A tryptophan sits on a strand of the excisionase from Comamonadaceae, offering its broad indole ring to any protein that docks there. It belongs to a site built mostly from strands and loops, and that site is the target for the nanobody (VHH) examined here.

The target sequence is: MRDRATHQATVVTHENPAAASAPEWVLASKYEELTGVTRETVKQRKKTGTWKIGQQVAVVSRRLYVNIKAADQWIKDQSSKHHPA

The starting nanobody is: QVQLVESGGGLVQPGGSLRLSCAASGFTFRNNFMTWVRQAPGKGPEWIAVIAPGGATHRTDSTKGRFTISRDNAKNTLYLQMTSLKPEDTALYYCAKVNINTEDGGFDYRGPGTQVTVSS

This is the structural model for those sequences.
């Protein structure tokens, strides 16, 4: 049960997210580097409310951040809704 | 109740260094974005640097890499290491807890600030 990537982007699972005890927030550009989901896609998901401010995304100092864990959970939820696994 | 108390400011010669501290209490420090902001006389607030809960940092280009934000989660303390100080760095420096639930990325709470004065 690995790498159930969506067609939107290659989902790179962080096989060791539990090693980081604090919530993992990264810049949208770093998120793009890690996952292939572009910074523009992240901006659109924020703009449309698909990703909620304070949940999957945050704006800090005019920069866009992504919560890796919350984004991964959203991807799992979308797969369950539209393409039963 | 949230409290943020800055220290480490003072009078310093151009080219000098200072380390500012911000002691935090009343919230789960390690789970929050923290930031340093400065306000020079007659100017609006200017973001200096921000540090994410996981430790990722970003800083304003305007300081040309001379200022470094860091945190010690065990001591609930935020730091700003300032080097190569210039007269234009003269300002009130304060720390703030970022409110990530707003579209504009404002802050919930700020401290009273510590004055940094760089004499020319």
């Amino acid at each position: 049960m690995r790498d159930r990537a969506t067609h939107q982007a290659t989902v790179v699972t962080h096989e060791n997210p539990a090693a980081a005890s604090a919530p993992e927030w990264v810049l949208a550009s770093k998120y793009e580097e890690l996952t292939g989901v572009t910074r523009e896609t992240v901006k659109q998901r924020k703009k449309t409310g698909t990703w909620k401010i304070g949940q999957q995304v945050a704006v800090v100092s005019r920069r866009l951040y992504v919560n890796i864990k919350a984004a991964d959970q959203w991807i799992k939820d979308q797969s369950s809704k539209h393409h039963p696994a | 109740q949230v409290q943020l108390v800055e220290s480490g400011g003072g009078l310093v010669q151009p080219g000098g260094s200072l380390r500012l501290s911000c002691a935090a209490s009343g919230f789960t420090f390690r789970n929050n974005f923290m930031t340093w902001v400065r306000q020079a006389p007659g100017k609006g607030p200017e973001w200096i640097a921000v540090i994410a809960p996981g430790g990722a940092t970003h800083r304003t280009d305007s300081t040309k890499g001379r200022f470094t934000i860091s945190r010690d989660n065990a001591k609930n303390t935020l730091y700003l290491q300032m080097t190569s100080l210039k007269p234009e760095d003269t300002a009130l420096y304060y720390c703030a807890k970022v409110n990530i639930n707003t579209e504009d990325g404002g802050f919930d709470y700020r401290g009273p600030g510590t004055q940094v004065t760089v004499s020319s």

Residues are numbered sequentially along each chain, not by an antibody scheme. Every structure and every rise or fall in binding is a computed prediction, unchecked by experiment.

The tryptophan is the target's W25, and the site also includes its V60 and Y65, a loop carrying S61 and R62, and K46 on a helix. The starting nanobody meets this surface with all three CDR loops and its framework residue W47. Each round makes one mutation in the incumbent, the best design so far, and compares the two.

Round 1 changes V to Y at position 50, in the binder's CDR2, where the valine rests against the target's V60. The variant is predicted to bind more weakly, and the starting design remains the incumbent. No reliable pose emerges, so the tyrosine's contacts are unknown. A plausible reading is that its ring needs more room than the compact valine occupies.

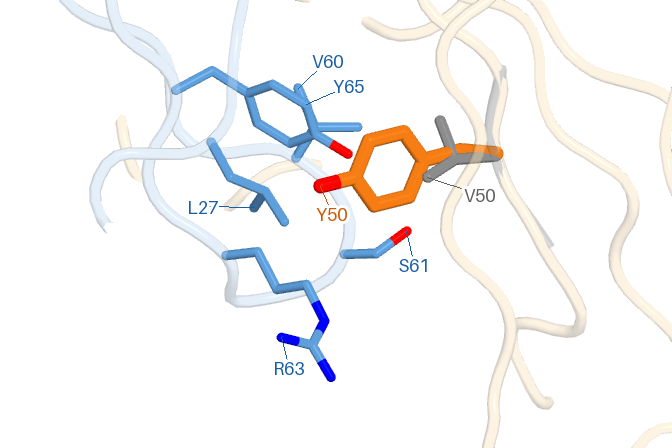
V to Y at position 50, laid onto the earlier pose, with the old side chain in gray, the new one in orange and target residues L27, V60, S61, R63 and Y65 in blue. In every panel, a dashed line is a polar contact in that particular model; the text goes by what most predictions agree on, which may be fewer bonds.

Round 2 changes P to M at position 53, a CDR2 proline that lies against the target's W25. Computed binding goes down, and the proline stays. The variant cannot be placed on the target with confidence. Proline restricts the backbone and stacks well on aromatic rings, and a flexible methionine may give up both advantages.

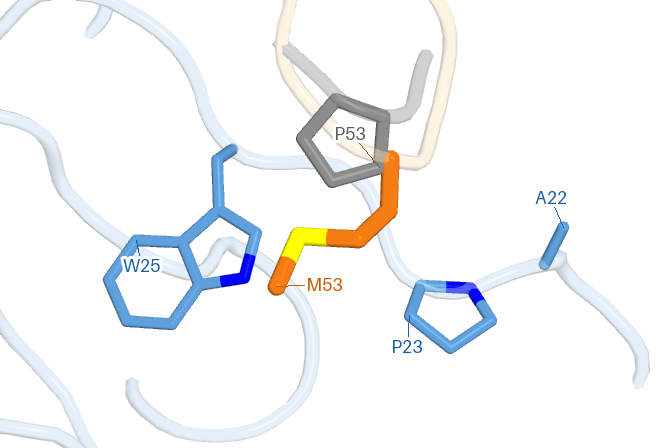
P to M at position 53, with target residues A22, P23 and W25.

Round 3 moves to CDR3 with T to S at position 102, where the threonine only grazes the target's I53. Predicted binding is essentially unchanged, and the mutation is not adopted. Serine grazes the same residue, which suggests that the methyl group of threonine contributes little here.

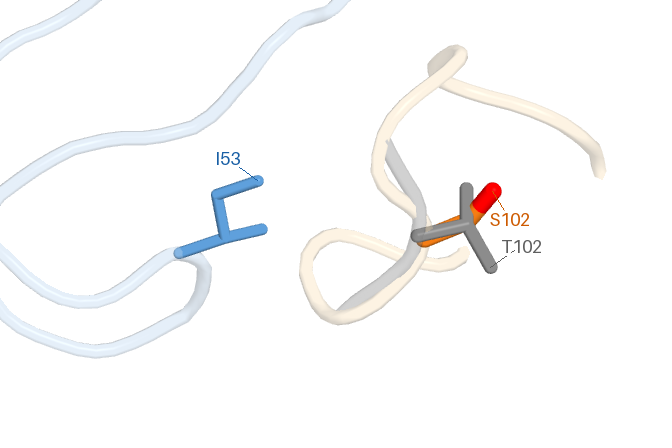
T to S at position 102, with target residue I53.

Round 4 changes G to L at position 105, a CDR3 glycine in faint contact with the target's V59. The variant performs about as well as the incumbent in silico, so glycine is retained. The leucine brushes the target's V60 and S61, and the pose shifts. The binder's H58 now leans on target V60 and forms hydrogen bonds to its backbone and to target Y65, yet these additions bring no net predicted gain.

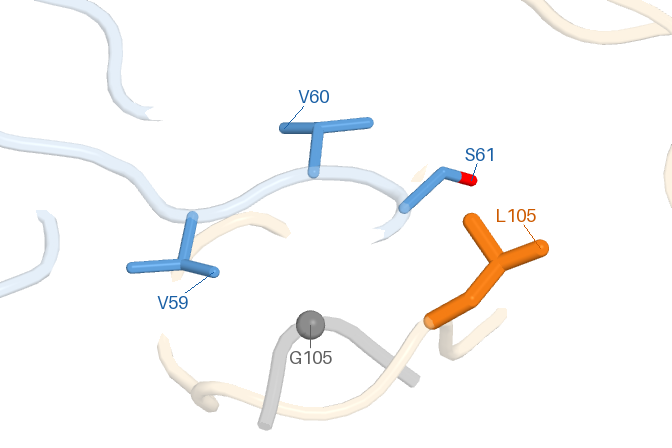
G to L at position 105, with target residues V59, V60 and S61.

Round 5 changes G to L at position 54 of the binder, a CDR2 glycine that just reaches the target's A22 and P23. Computed binding holds level, and the incumbent stands. In a shifted pose, the leucine lies against the target's A22, P23 and E24. Covering this peripheral stretch may earn too little to outweigh the rearrangement.

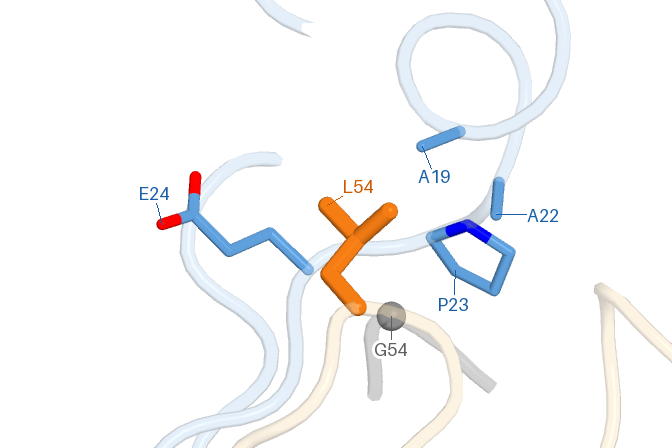
G to L at binder position 54, with target residues A19, A22, P23 and E24.

Round 6 returns to the binder proline on the target's W25, with P to L at position 53. The mutation is expected to hurt and is dropped. There is no trustworthy pose to inspect. Since leucine and methionine are both hydrophobic and both fall short, the position probably depends on the shape or rigidity of proline more than on nonpolar surface alone.

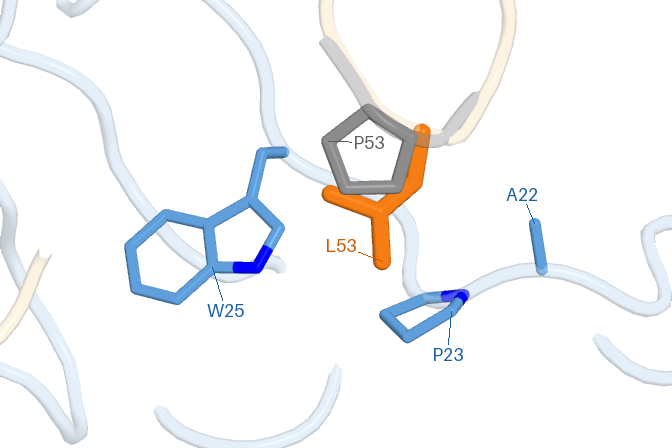
P to L at position 53, laid onto the earlier pose, with target residues A22, P23 and W25.

Round 7 changes F to W at position 33, in CDR1, where the phenylalanine nestles among the target's W25, V60 and Y65. The variant underperforms in silico and is set aside. Its pose is uncertain. Tryptophan preserves aromatic character, but its larger ring system may not fit the space between these target side chains.

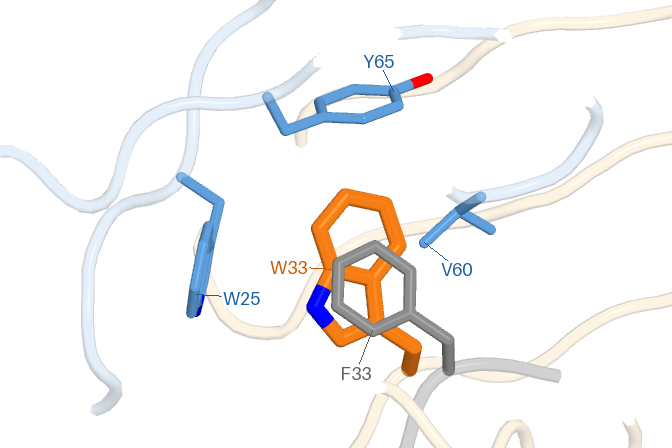
F to W at position 33, with target residues W25, V60 and Y65.

Round 8 changes N to V at position 31, a CDR1 asparagine that sits against the target's P23. The variant is predicted to bind about as tightly as the incumbent, which keeps its place. Valine makes the same contact, so this spot appears to accept either a polar or a nonpolar side chain of modest size.

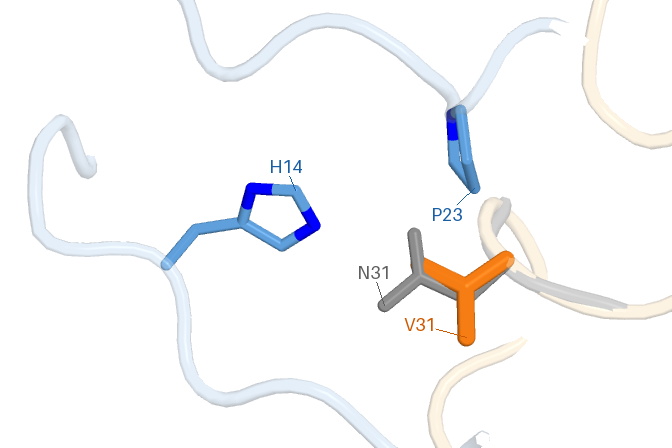
N to V at position 31, with the old binder laid onto the new pose, beside target residues H14 and P23.

Round 9 changes G to D at position 55, a CDR2 glycine with no persistent contact with the target. The variant is predicted to bind more tightly and becomes the incumbent. The aspartate has no lasting target partner either, although the binder's W47 gains a contact with the target's V60. Direct contacts at position 55 do not explain the result; an effect on loop conformation or overall charge is possible.

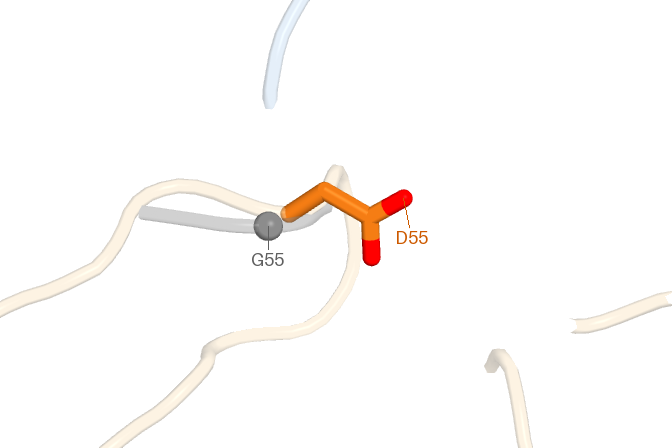
G to D at position 55, with no target residue near enough to be drawn.

Round 10, with D55 carried forward, changes A to L at position 52, a CDR2 alanine that lightly touches the target's W25 and Y65. Computed binding goes down, and alanine is kept. The leucine makes fuller contact with both rings, but the binder's W47 loses its contact with target V60. The added bulk may improve local packing at the expense of the fit nearby.

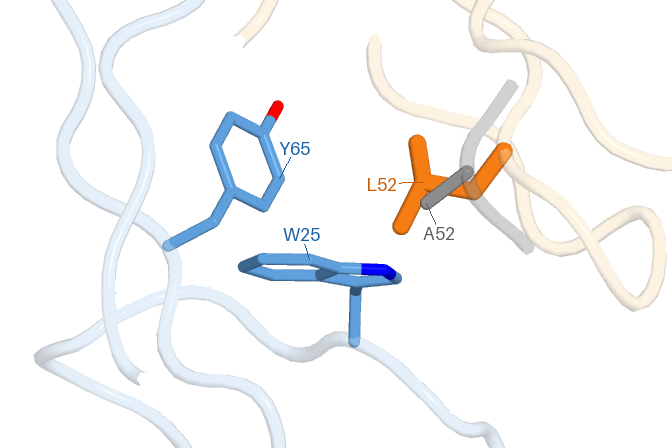
A to L at position 52, with target residues W25 and Y65.

Round 11 changes F to L at position 33, replacing the binder ring that meets the target's W25, V60 and Y65. The variant is predicted to bind far more weakly and is discarded. It yields no dependable pose. Leucine is nonpolar but smaller and not flat, so it probably cannot span these residues as a phenyl ring does.

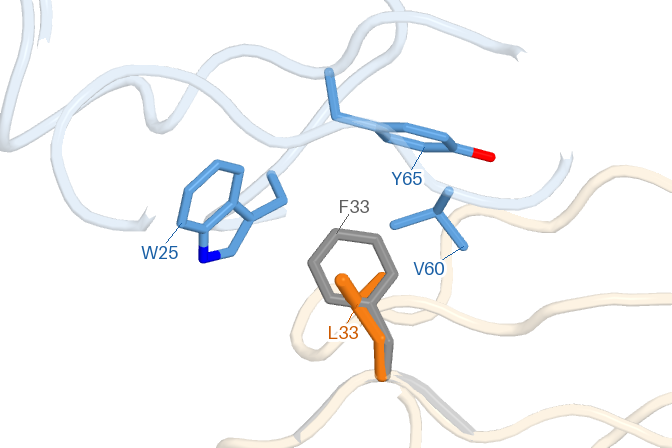
F to L at position 33, laid onto the earlier pose, with target residues W25, V60 and Y65.

Round 12 changes I to V at position 100, in CDR3. The isoleucine presses against the target's W25, G54 and A58, and its backbone forms a hydrogen bond with the backbone of that glycine. Computed binding drops sharply, and the incumbent stays. Valine keeps the hydrogen bond and the contact with target A58 but no longer packs against target W25 or G54. Shorter by a single carbon, it apparently cannot reach the indole.

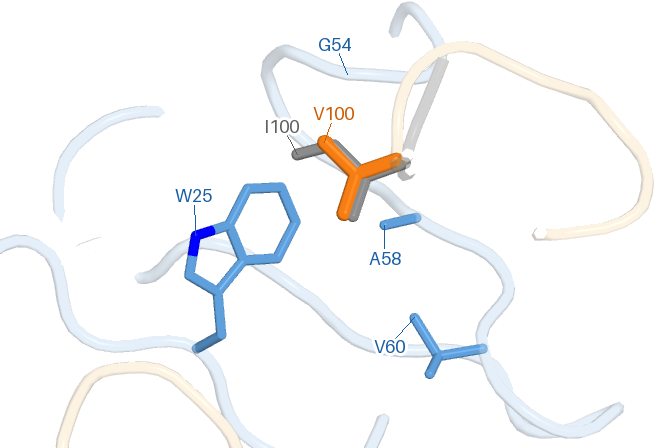
I to V at position 100, with target residues W25, G54, A58 and V60.

Round 13 changes G to W at position 54 of the binder, which in this incumbent only skims the target's P23. The variant underperforms badly in silico and is not kept. No convincing pose is found. Leucine is tolerated here in the starting design, so glycine seems not to be strictly required. The rigid indole may simply be too large, though the neighbouring D55 could also affect what fits.

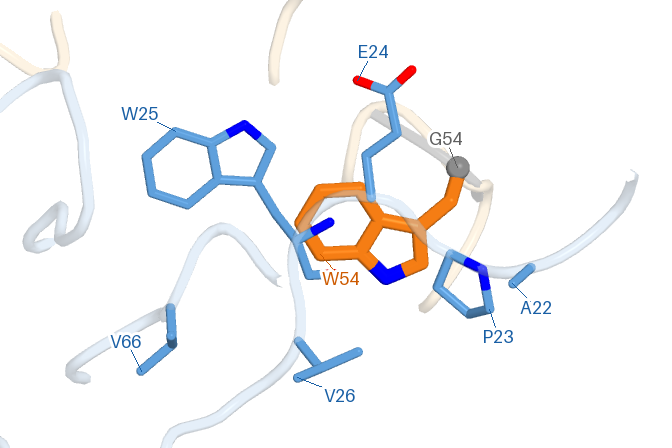
G to W at binder position 54, laid onto the earlier pose, with target residues A22, P23, E24, W25, V26 and V66.

Round 14 changes F to V at position 33, again at the binder's contact with the target's W25, V60 and Y65. The mutation is expected to hurt severely, and phenylalanine remains. The complex cannot be modelled with confidence. With tryptophan, leucine and valine all falling short, the likeliest requirement is an aromatic ring of about the size of phenylalanine's.

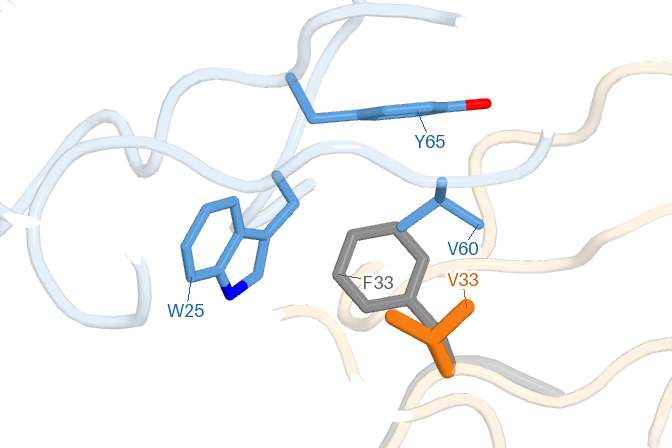
F to V at position 33, laid onto the earlier pose, with target residues W25, V60 and Y65.

Round 15 changes G to D at position 105, the CDR3 glycine at the fringe of the target's V59. Computed binding goes up markedly, and this variant, carrying both D55 and D105, becomes the incumbent. The new aspartate forms a hydrogen bond to the backbone of the target's S61. Elsewhere, binder A52 settles against target Y65, and binder E103 against target V59. Because leucine at position 105 makes no difference, the gain probably comes from the carboxylate, which can accept a hydrogen bond from a backbone amide and may anchor CDR3 to the target loop.

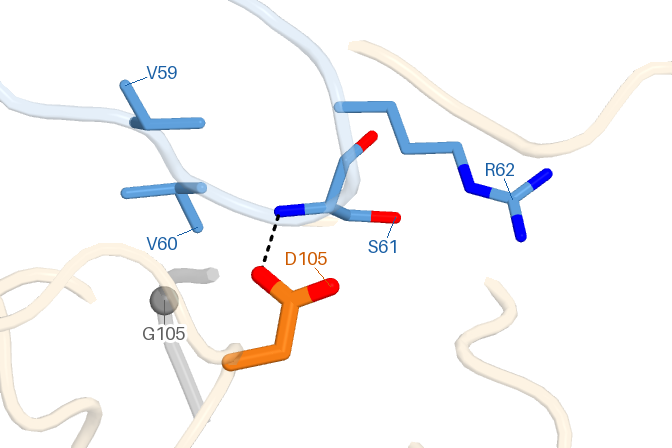
G to D at position 105, with target residues V59, V60, S61 and R62.

Round 16 changes V to W at position 50, the binder valine that abuts the target's V60. The variant is predicted to bind more weakly and is left behind. The tryptophan contacts the target's V60, S61 and R63 and forms a hydrogen bond to its Y65, while the pose shifts and binder H58 meets target L27. Taken with the tyrosine result, this suggests that a large ring here pushes the binder out of a better arrangement, whatever new contacts it makes.

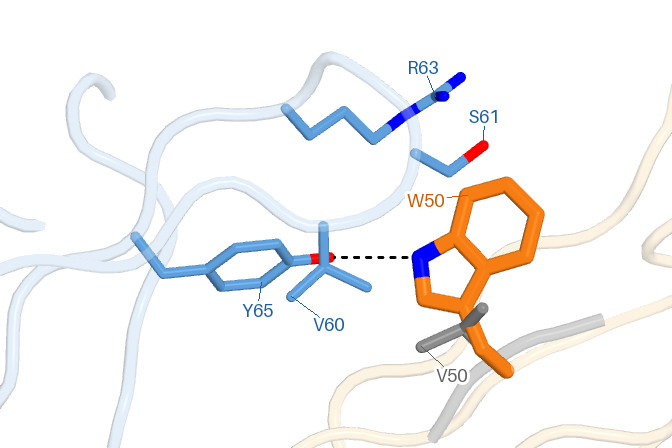
V to W at position 50, with the old binder laid onto the new pose, beside target residues V60, S61, R63 and Y65.

Round 17 repeats I to V at position 100, now with D105 present and the isoleucine still against the target's W25, G54 and A58. The variant underperforms by a wide margin in silico, so isoleucine stays. Valine touches target A58 and forms a backbone hydrogen bond with target G54, but again misses W25, and binder A52 parts from target Y65. Binder G54 gains a backbone hydrogen bond with target P23, while D105 adds contact with target S61 and a hydrogen bond to the backbone of target R62. These gains seem unable to replace the lost packing on the tryptophan.

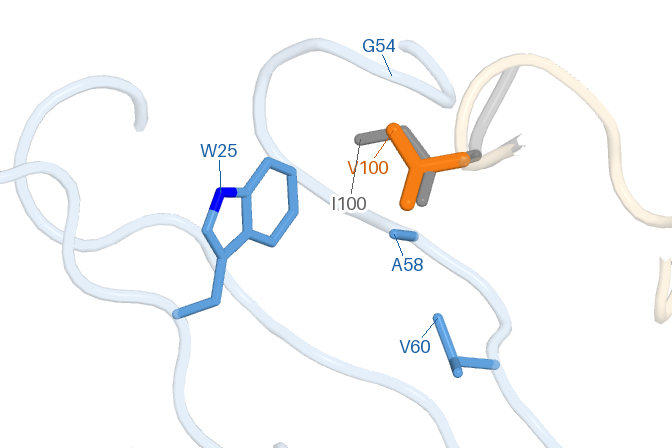
I to V at position 100, with target residues W25, G54, A58 and V60.

Round 18 changes A to L at position 56, a CDR2 alanine in slight contact with the target's W25 and Y65. Computed binding falls steeply, and the mutation is rejected. The leucine lies against the target's V26 and L27 instead, and the backbone hydrogen bond between binder P53 and target W25 disappears. The larger side chain may lever CDR2 away from the target strand.

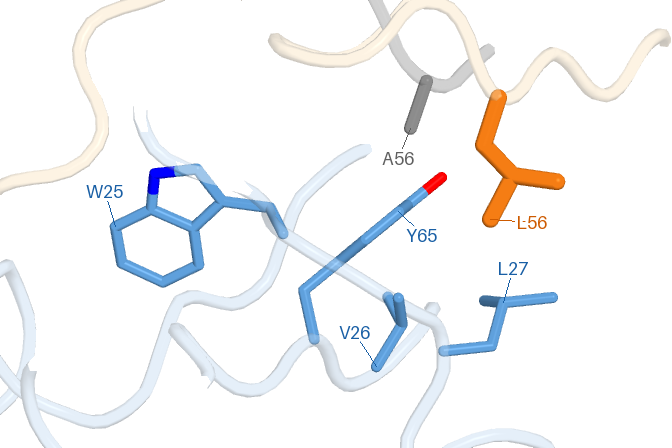
A to L at position 56, with target residues W25, V26, L27 and Y65.

Round 19 changes V to D at position 98, a CDR3 valine that rests on the target's V60. The variant is predicted to bind much more weakly, and the incumbent is unchanged. No reliable pose is available, but burying a charge against a nonpolar side chain would be expected to cost hydration without supplying a polar partner.

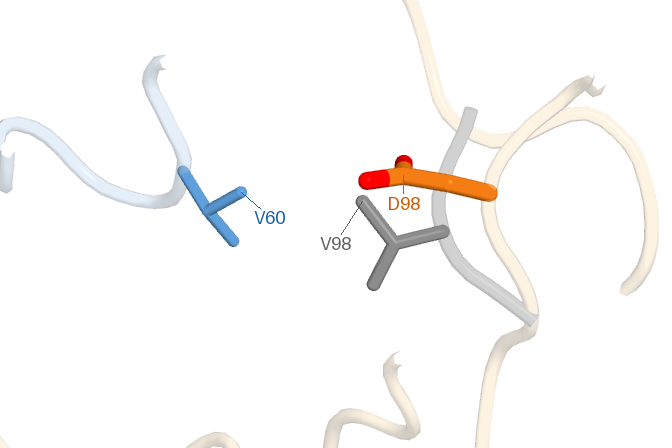
V to D at position 98, laid onto the earlier pose, with target residue V60.

The best design overall is the one from round 15, which combines G to D at position 55 with G to D at position 105. Its interface is modelled with confidence, and it is predicted to bind far more tightly than the starting nanobody.

Its sequence is: QVQLVESGGGLVQPGGSLRLSCAASGFTFRNNFMTWVRQAPGKGPEWIAVIAPGDATHRTDSTKGRFTISRDNAKNTLYLQMTSLKPEDTALYYCAKVNINTEDDGFDYRGPGTQVTVSS

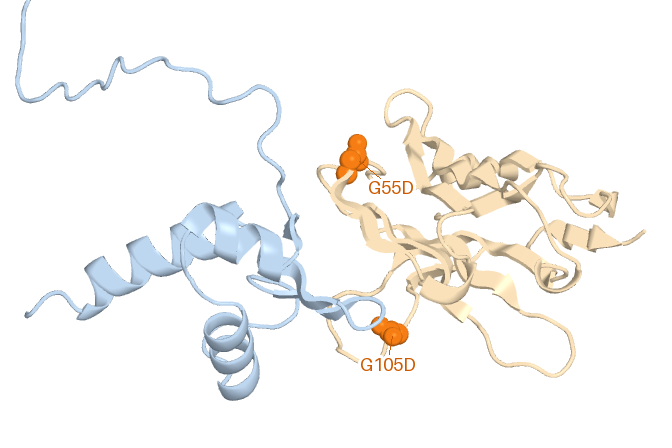
The whole final complex, with the target in pale blue, the binder in pale orange and the side chains that differ from the start as orange spheres.

For this target, the predictions favor a closely fitted nonpolar surface over its W25, V60 and Y65. On the binder, that means phenylalanine at 33 to bridge those residues, proline at 53 and the full reach of isoleucine at 100 against the tryptophan, and compact valines at 50 and 98 against target V60. In the final model, binder W47 adds packing, H58 forms hydrogen bonds to target Y65 and the V60 backbone, and E103 forms a salt bridge with target K46, although no mutation tests these positions.

Around this core, the predictions favor aspartate at binder position 105, where it can bond to the backbone of target S61, and at 55, for reasons the contacts leave open. Binder positions 31 and 102 tolerate the modest substitutions tried, and 54 tolerates leucine, all without benefit. The changes to avoid in the binder, as computed, are large rings at 50 or 54, leucine in place of the alanines at 52 and 56, a flexible chain at 53, a larger or smaller residue at 33, a shorter one at 100, and a negative charge at 98.